Scientist: The target is a peptidase YpeB-like protein from Arenicella, possibly just one domain of it. Its site is mostly a helix and the loop that follows, and the binder is a nanobody.

The target sequence is MKHLNTLAAASSLLVATLAPIHSAQAAEVSSAGQAISICKEKAQIAHPDYKMSKSTKIREKRGVYNITLKVITEAENIKAYCKVTKDGEVSYAKA

The starting nanobody is DVQLVESGGGLVQPGGSLRLSCAASESISSIKLLAWYRQGPGEQRELVAVIGRGGLKDYADSVKGRFTISRDNAKNMVYLLMSNLRPEDTAVYYCNRFRKDPWGQGTQVTVSS

Predicted starting complex, target first:
Amino acid sequence: MKHLNTLAAASSLLVATLAPIHSAQAAEVSSAGQAISICKEKAQIAHPDYKMSKSTKIREKRGVYNITLKVITEAENIKAYCKVTKDGEVSYAKA
Amino acid sequence: DVQLVESGGGLVQPGGSLRLSCAASESISSIKLLAWYRQGPGEQRELVAVIGRGGLKDYADSVKGRFTISRDNAKNMVYLLMSNLRPEDTAVYYCNRFRKDPWGQGTQVTVSS
């Protein structure tokens, strides 16, 4: 008697829905001003000696805000690039 | 000086969920950055999540994808929704303005089978 091995339904490991957790973040970003505020907040978190920052350039292309900041810290002035998507994803890097 | 009081901690099994609440004594609508921190046994207090008035939500790598910070300015509340909890999430959790003193009493979260 040949038992066909029951196909293991190996798919149910996915506890959460197919929407990965990274997709459930902030509210939609709806303006350049909001995107700038988010970038300044990210800069404050990124630099323990943060004092202030100013946006020096902003571009929007296809729902992505590309922002250049001048970040003033106790140690130095820093140029930083910040991208904010309409979905609220943020990337931040020193130049 | 705003007072922030944490609640909602407790004992939970691994893989479980818990929502922490943080009640402010006055309006938080003007507070730029609010945060959750935690301190495990014998550990230094560490940043867990930050929420900005402008809409930033930022998380420690160890909790990304499992924790969600939120704020309700109308209710003067900050929340931390924790899911898929692990034993290493065991800590006293604190709510505060980002990098500000003083600290509240915190709320204990224990993840244990």

Where do they meet?

Colleague: Along the target's helix from Gln34 to Ile45, and near its loop residues His47 and Pro48. The nanobody uses all three binding loops, CDR1 to CDR3. Numbering is sequential along each chain, with no antibody scheme. Every structure here is computed, and each change is judged from a predicted interface, with nothing measured.

Scientist: Each round alters the incumbent, the best design so far. What does G54A do?

Colleague: It is predicted to boost binding and becomes the incumbent. This CDR2 position keeps its backbone hydrogen bond to the target's Glu41 and gains one to Gln34. The added methyl rests against Ser37 and Ile38 of the helix, probably filling a small gap.

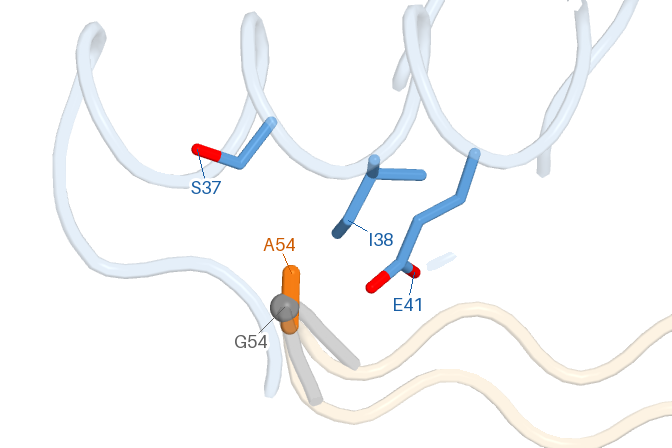
G54A beside Ser37, Ile38 and Glu41, with the old side chain gray, the new one orange and target residues blue. In every panel, a dashed line is a polar contact in that particular model; the text follows the consensus of the predictions, so the two can differ.

Scientist: What about G52R, also in CDR2?

Colleague: It ranks far lower. Glycine only grazes the target's Glu41, and with arginine the complex cannot be placed reliably. An opposite charge might seem attractive there, but the loop may have no room for it.

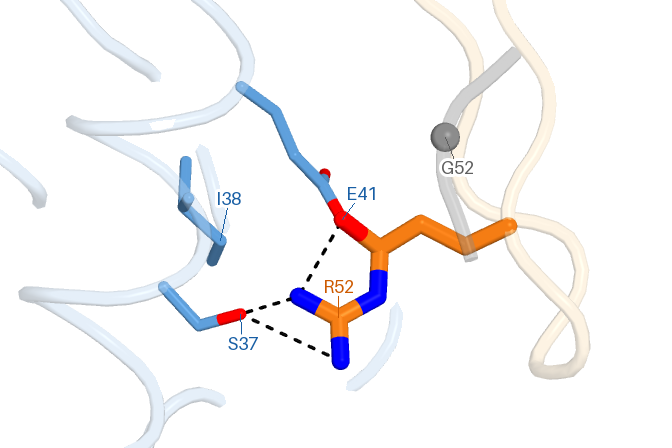
G52R with the target's Ser37, Ile38 and Glu41.

Scientist: And F98Y, in CDR3?

Colleague: It ranks about level, so phenylalanine stays. Either ring lies against the target's Ile45. The pose shifts, with the nanobody's Arg99 trading a hydrogen bond to the backbone of Ile45 for one to Pro48, and its Leu56 leaving Ile45.

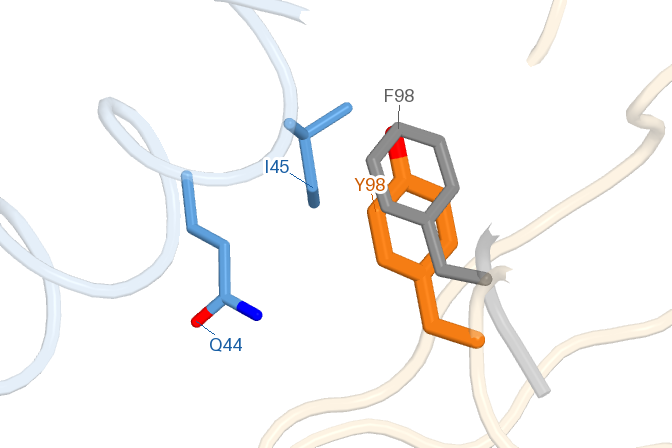
F98Y with the target's Gln44 and Ile45.

Scientist: How does G52D fare?

Colleague: Far lower than the incumbent. The light contact with the target's Glu41 again gives way to an uncertain pose. Since both charges fare badly, size or backbone shape is a likelier cause than charge repulsion alone.

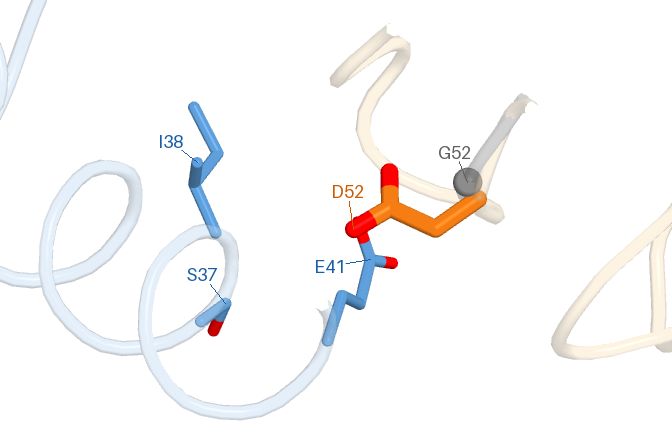
G52D laid onto the earlier pose, with the target's Ser37, Ile38 and Glu41.

Scientist: What happens with G55V?

Colleague: It is predicted to diminish binding sharply. Glycine in this CDR2 position just brushes the target's Ile38 and Glu41, while valine presses against Ala27 and Ile38. The nanobody's Ala54 loses its bond to Gln34, and its Asp58 stops nestling against Lys42. A branched side chain may distort the turn.

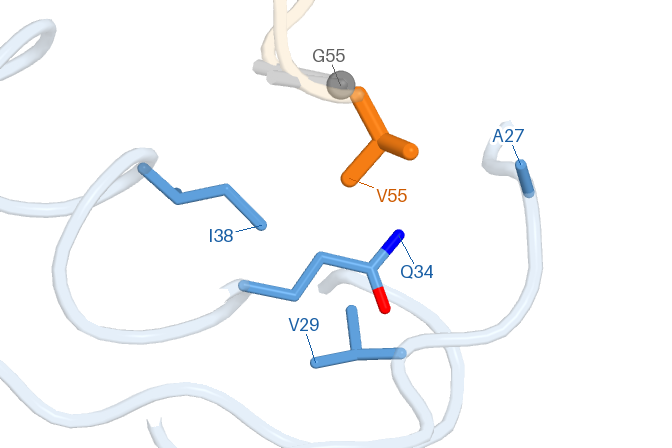
G55V with the target's Ala27, Val29, Gln34 and Ile38.

Scientist: And L56F, next along the loop?

Colleague: That ranks much lower. Like leucine, phenylalanine touches the target's Ile38, Glu41, Lys42, Ile45 and Val90 and keeps the backbone bond to Glu41. The nanobody's Asp58 loses its packing against Lys42. That hardly explains so large a drop, though the rigid ring may crowd the helix.

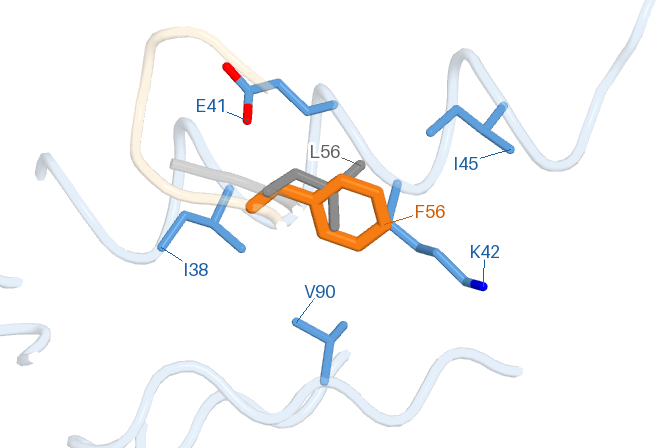
L56F with the target's Ile38, Glu41, Lys42, Ile45 and Val90.

Scientist: What does D58N give?

Colleague: Predicted binding is essentially unchanged, and aspartate stays. At this end of CDR2, a salt bridge to the target's Lys42 becomes a hydrogen bond, and asparagine also touches Ile45. The charge pair appears dispensable.

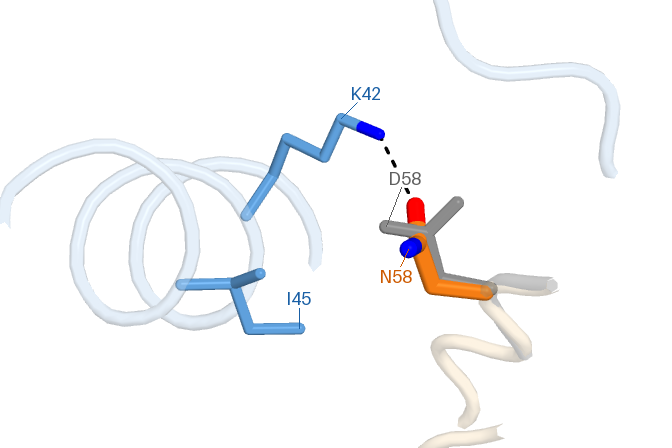
D58N with the target's Lys42 and Ile45, the old binder laid onto the new pose.

Scientist: How about L56A?

Colleague: It ranks higher and joins G54A in the incumbent. Alanine gives up leucine's broad hydrophobic contact, keeping only the target's Glu41. The nanobody's Gly55 now makes a backbone hydrogen bond to Glu41, and its Lys57 makes one to Lys42. Its Asp58 leaves Lys42 for Ile45, and its Ala54 loses the bond to Gln34. Less bulk probably lets the loop's backbone settle against the helix.

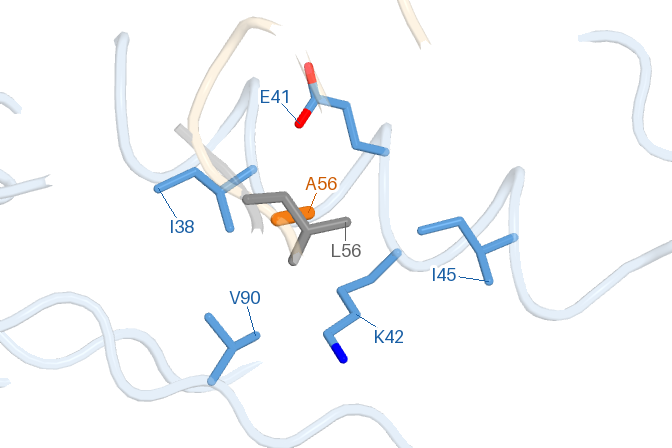
L56A with the target's Ile38, Glu41, Lys42, Ile45 and Val90.

Scientist: What follows from D101G, in CDR3?

Colleague: The ranking hardly moves, and the incumbent stands. Neither residue makes lasting contact with the target. Elsewhere, the nanobody's Ala56 gains contact with Ile38, while its Lys32 loses a hydrogen bond to Gln44.

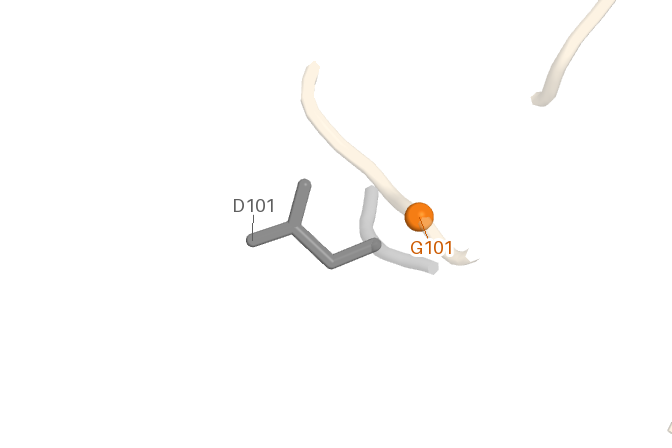
D101G, with no target residue close enough to draw.

Scientist: And R53K, in CDR2?

Colleague: It ranks about the same and is not kept. Both residues bond to the target's Glu41 through their backbone, which this swap preserves.

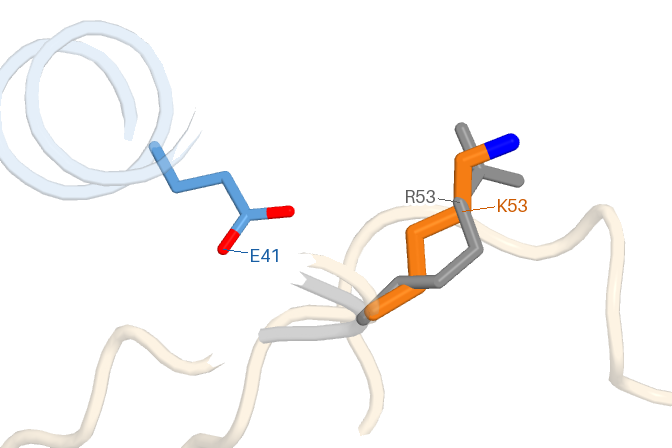
R53K with the target's Glu41.

Scientist: What about K57I?

Colleague: Predicted binding holds steady, so lysine remains. The backbone bond from CDR2 to the target's Lys42 survives a shift in pose. Isoleucine adds contact with the target's Gln25 and Ala26, outside the main site, to no evident benefit.

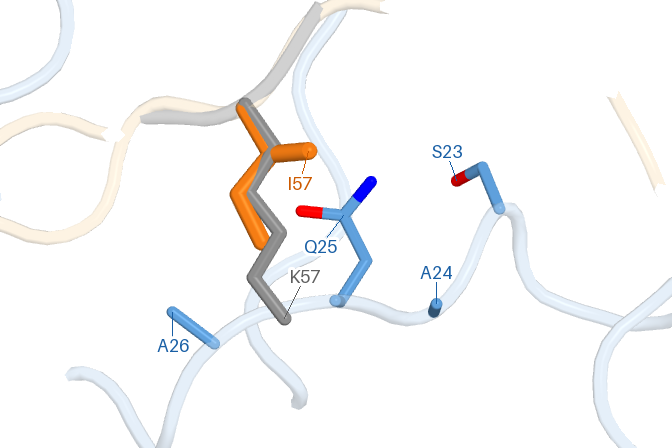
K57I with the target's Ser23, Ala24, Gln25 and Ala26, the old binder laid onto the new pose.

Scientist: How does R53L compare?

Colleague: It ranks alongside the incumbent, which stays. The backbone bond to the target's Glu41 persists with leucine, so a positive charge seems unnecessary here, even beside an acid.

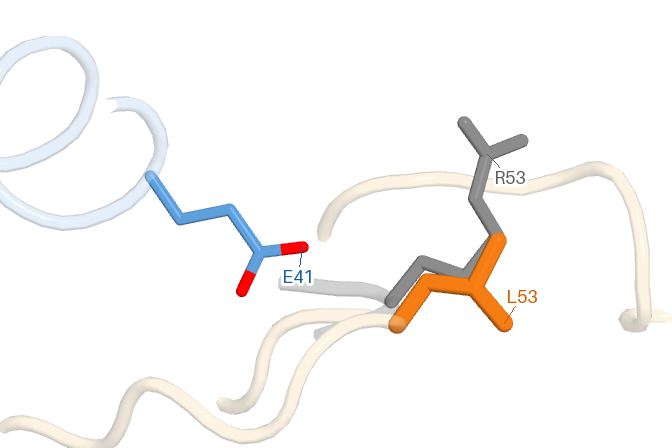
R53L with the target's Glu41.

Scientist: What does A54M do?

Colleague: It is predicted to diminish binding. Methionine keeps the backbone bond, but leans on the target's Ser37 and Glu41 where alanine meets Ser37 and Ile38. The nanobody's Leu33 loses contact with Glu41, and its Asp58 leaves Ile45 and regains the Lys42 salt bridge. The longer side chain probably overfills the gap.

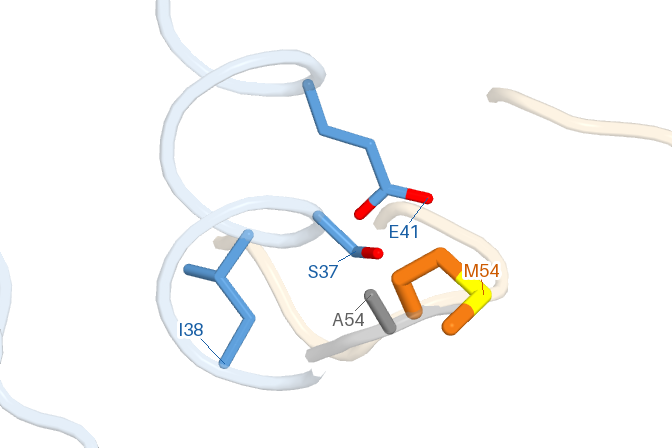
A54M with the target's Ser37, Ile38 and Glu41.

Scientist: And A54L?

Colleague: It ranks far below the incumbent. Leucine makes the same contacts as methionine, but the pose shifts. The nanobody's Leu33 comes off Glu41, and its Lys32 and Arg99 lose their hydrogen bonds to the target's Gln44. Branched bulk may be harder to accommodate than a flexible chain.

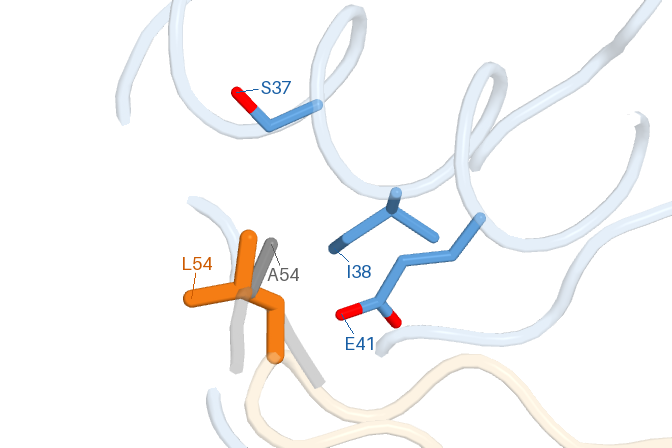
A54L with the target's Ser37, Ile38 and Glu41.

Scientist: What is the outcome of R99E?

Colleague: Predicted binding is greatly diminished. This CDR3 arginine hydrogen-bonds to the backbone of the target's Gln44, Ile45 and His47 and lies against Pro48. Glutamate holds none of these, the pose moves, and the nanobody's Gly55 loses its bond to Glu41. The end of a helix exposes carbonyl oxygens, which likely welcome arginine's donors and repel an acid.

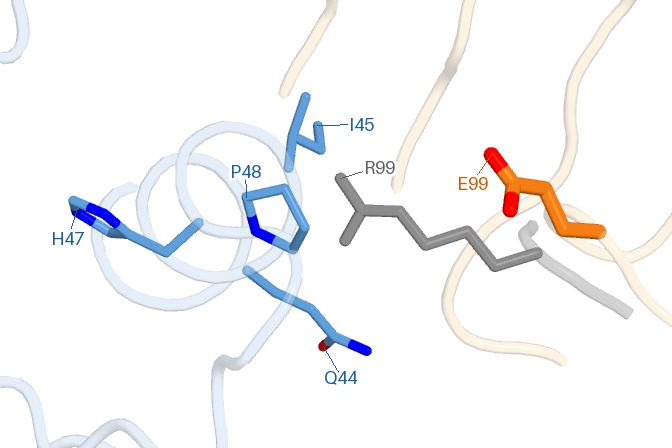
R99E with the target's Gln44, Ile45, His47 and Pro48.

Scientist: How about F98D?

Colleague: It ranks much lower. Phenylalanine covers the target's Ile45, whereas aspartate finds no stable partner. The pose shifts, and the nanobody's Arg99 loses its bonds to Gln44 and Ile45, while its Leu33 leaves Glu41. Its Asp58 regains the Lys42 salt bridge and its Ala54 leans on Glu41, evidently without compensating. The ring probably both buries a hydrophobic patch and steadies the neighbouring arginine.

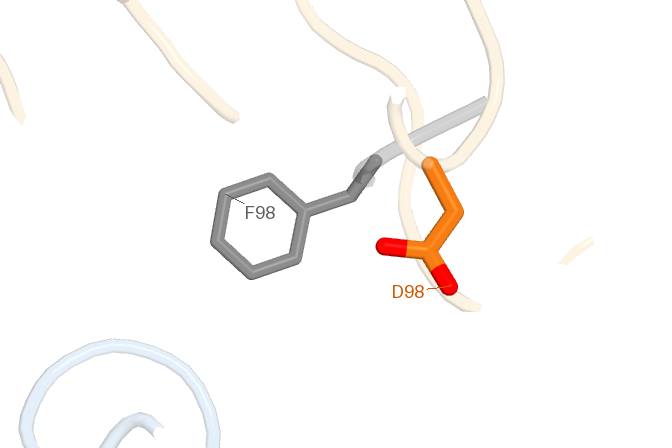
F98D, the old binder laid onto the new pose, with no target residue close enough to draw.

Scientist: And G52P?

Colleague: It too ranks far lower. Glycine's glancing contact with the target's Glu41 is replaced by no dependable pose, so contacts cannot explain the result. Proline, arginine and aspartate all faring badly suggests that the loop needs glycine's small size or backbone freedom.

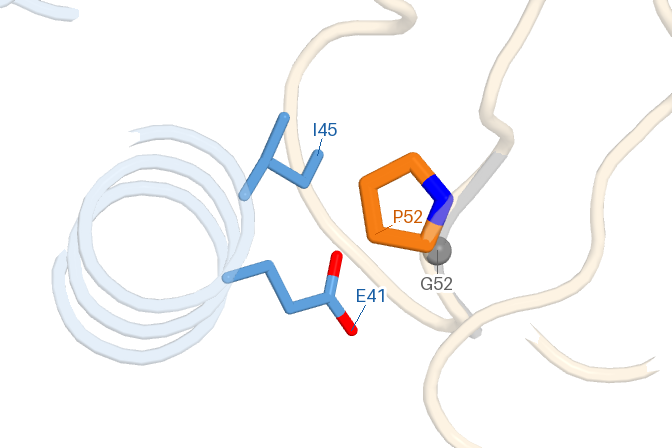
G52P laid onto the earlier pose, with the target's Glu41 and Ile45.

Scientist: Which design comes out best overall?

Colleague: G54A+L56A. It ranks far higher than the start and has a confidently predicted interface, though whether it really binds is unknown.

Its sequence is DVQLVESGGGLVQPGGSLRLSCAASESISSIKLLAWYRQGPGEQRELVAVIGRAGAKDYADSVKGRFTISRDNAKNMVYLLMSNLRPEDTAVYYCNRFRKDPWGQGTQVTVSS

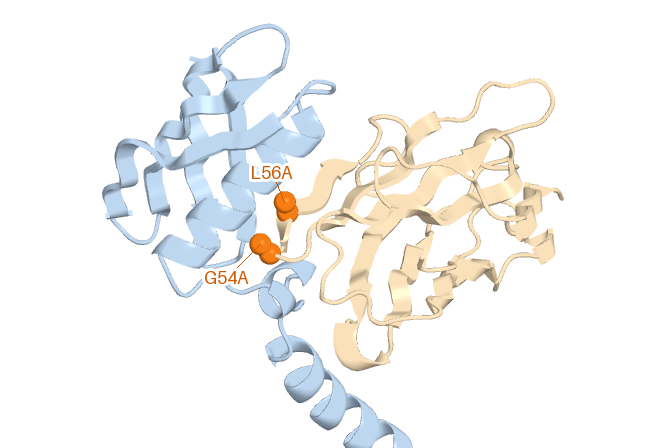
The whole final complex, with the target pale blue, the binder pale orange and side chains that differ from the start as orange spheres.

Scientist: So what does this target want from a binder?

Colleague: The predictions favor a compact CDR2 whose backbone, from positions 53 to 56, hydrogen-bonds to the target's Glu41, with position 57 bonding to Lys42. That means glycine at 52 and 55 and alanine at 54 and 56. In CDR3, they favor an aromatic ring at 98 over the target's Ile45, and arginine at 99 to cap the helix end. The nanobody's Lys32, Leu33 and Val50 add modelled contacts around the target's Glu41, Gln44 and Ile45, but are untested.

Nanobody positions 53, 57, 58 and 101 tolerate the changes tried. The things to avoid are replacing Gly52, adding bulk at 54 to 56, and putting an acid at 98 or 99. Here a close backbone fit appears to matter more than extra hydrophobic contact or a salt bridge to the target's Lys42.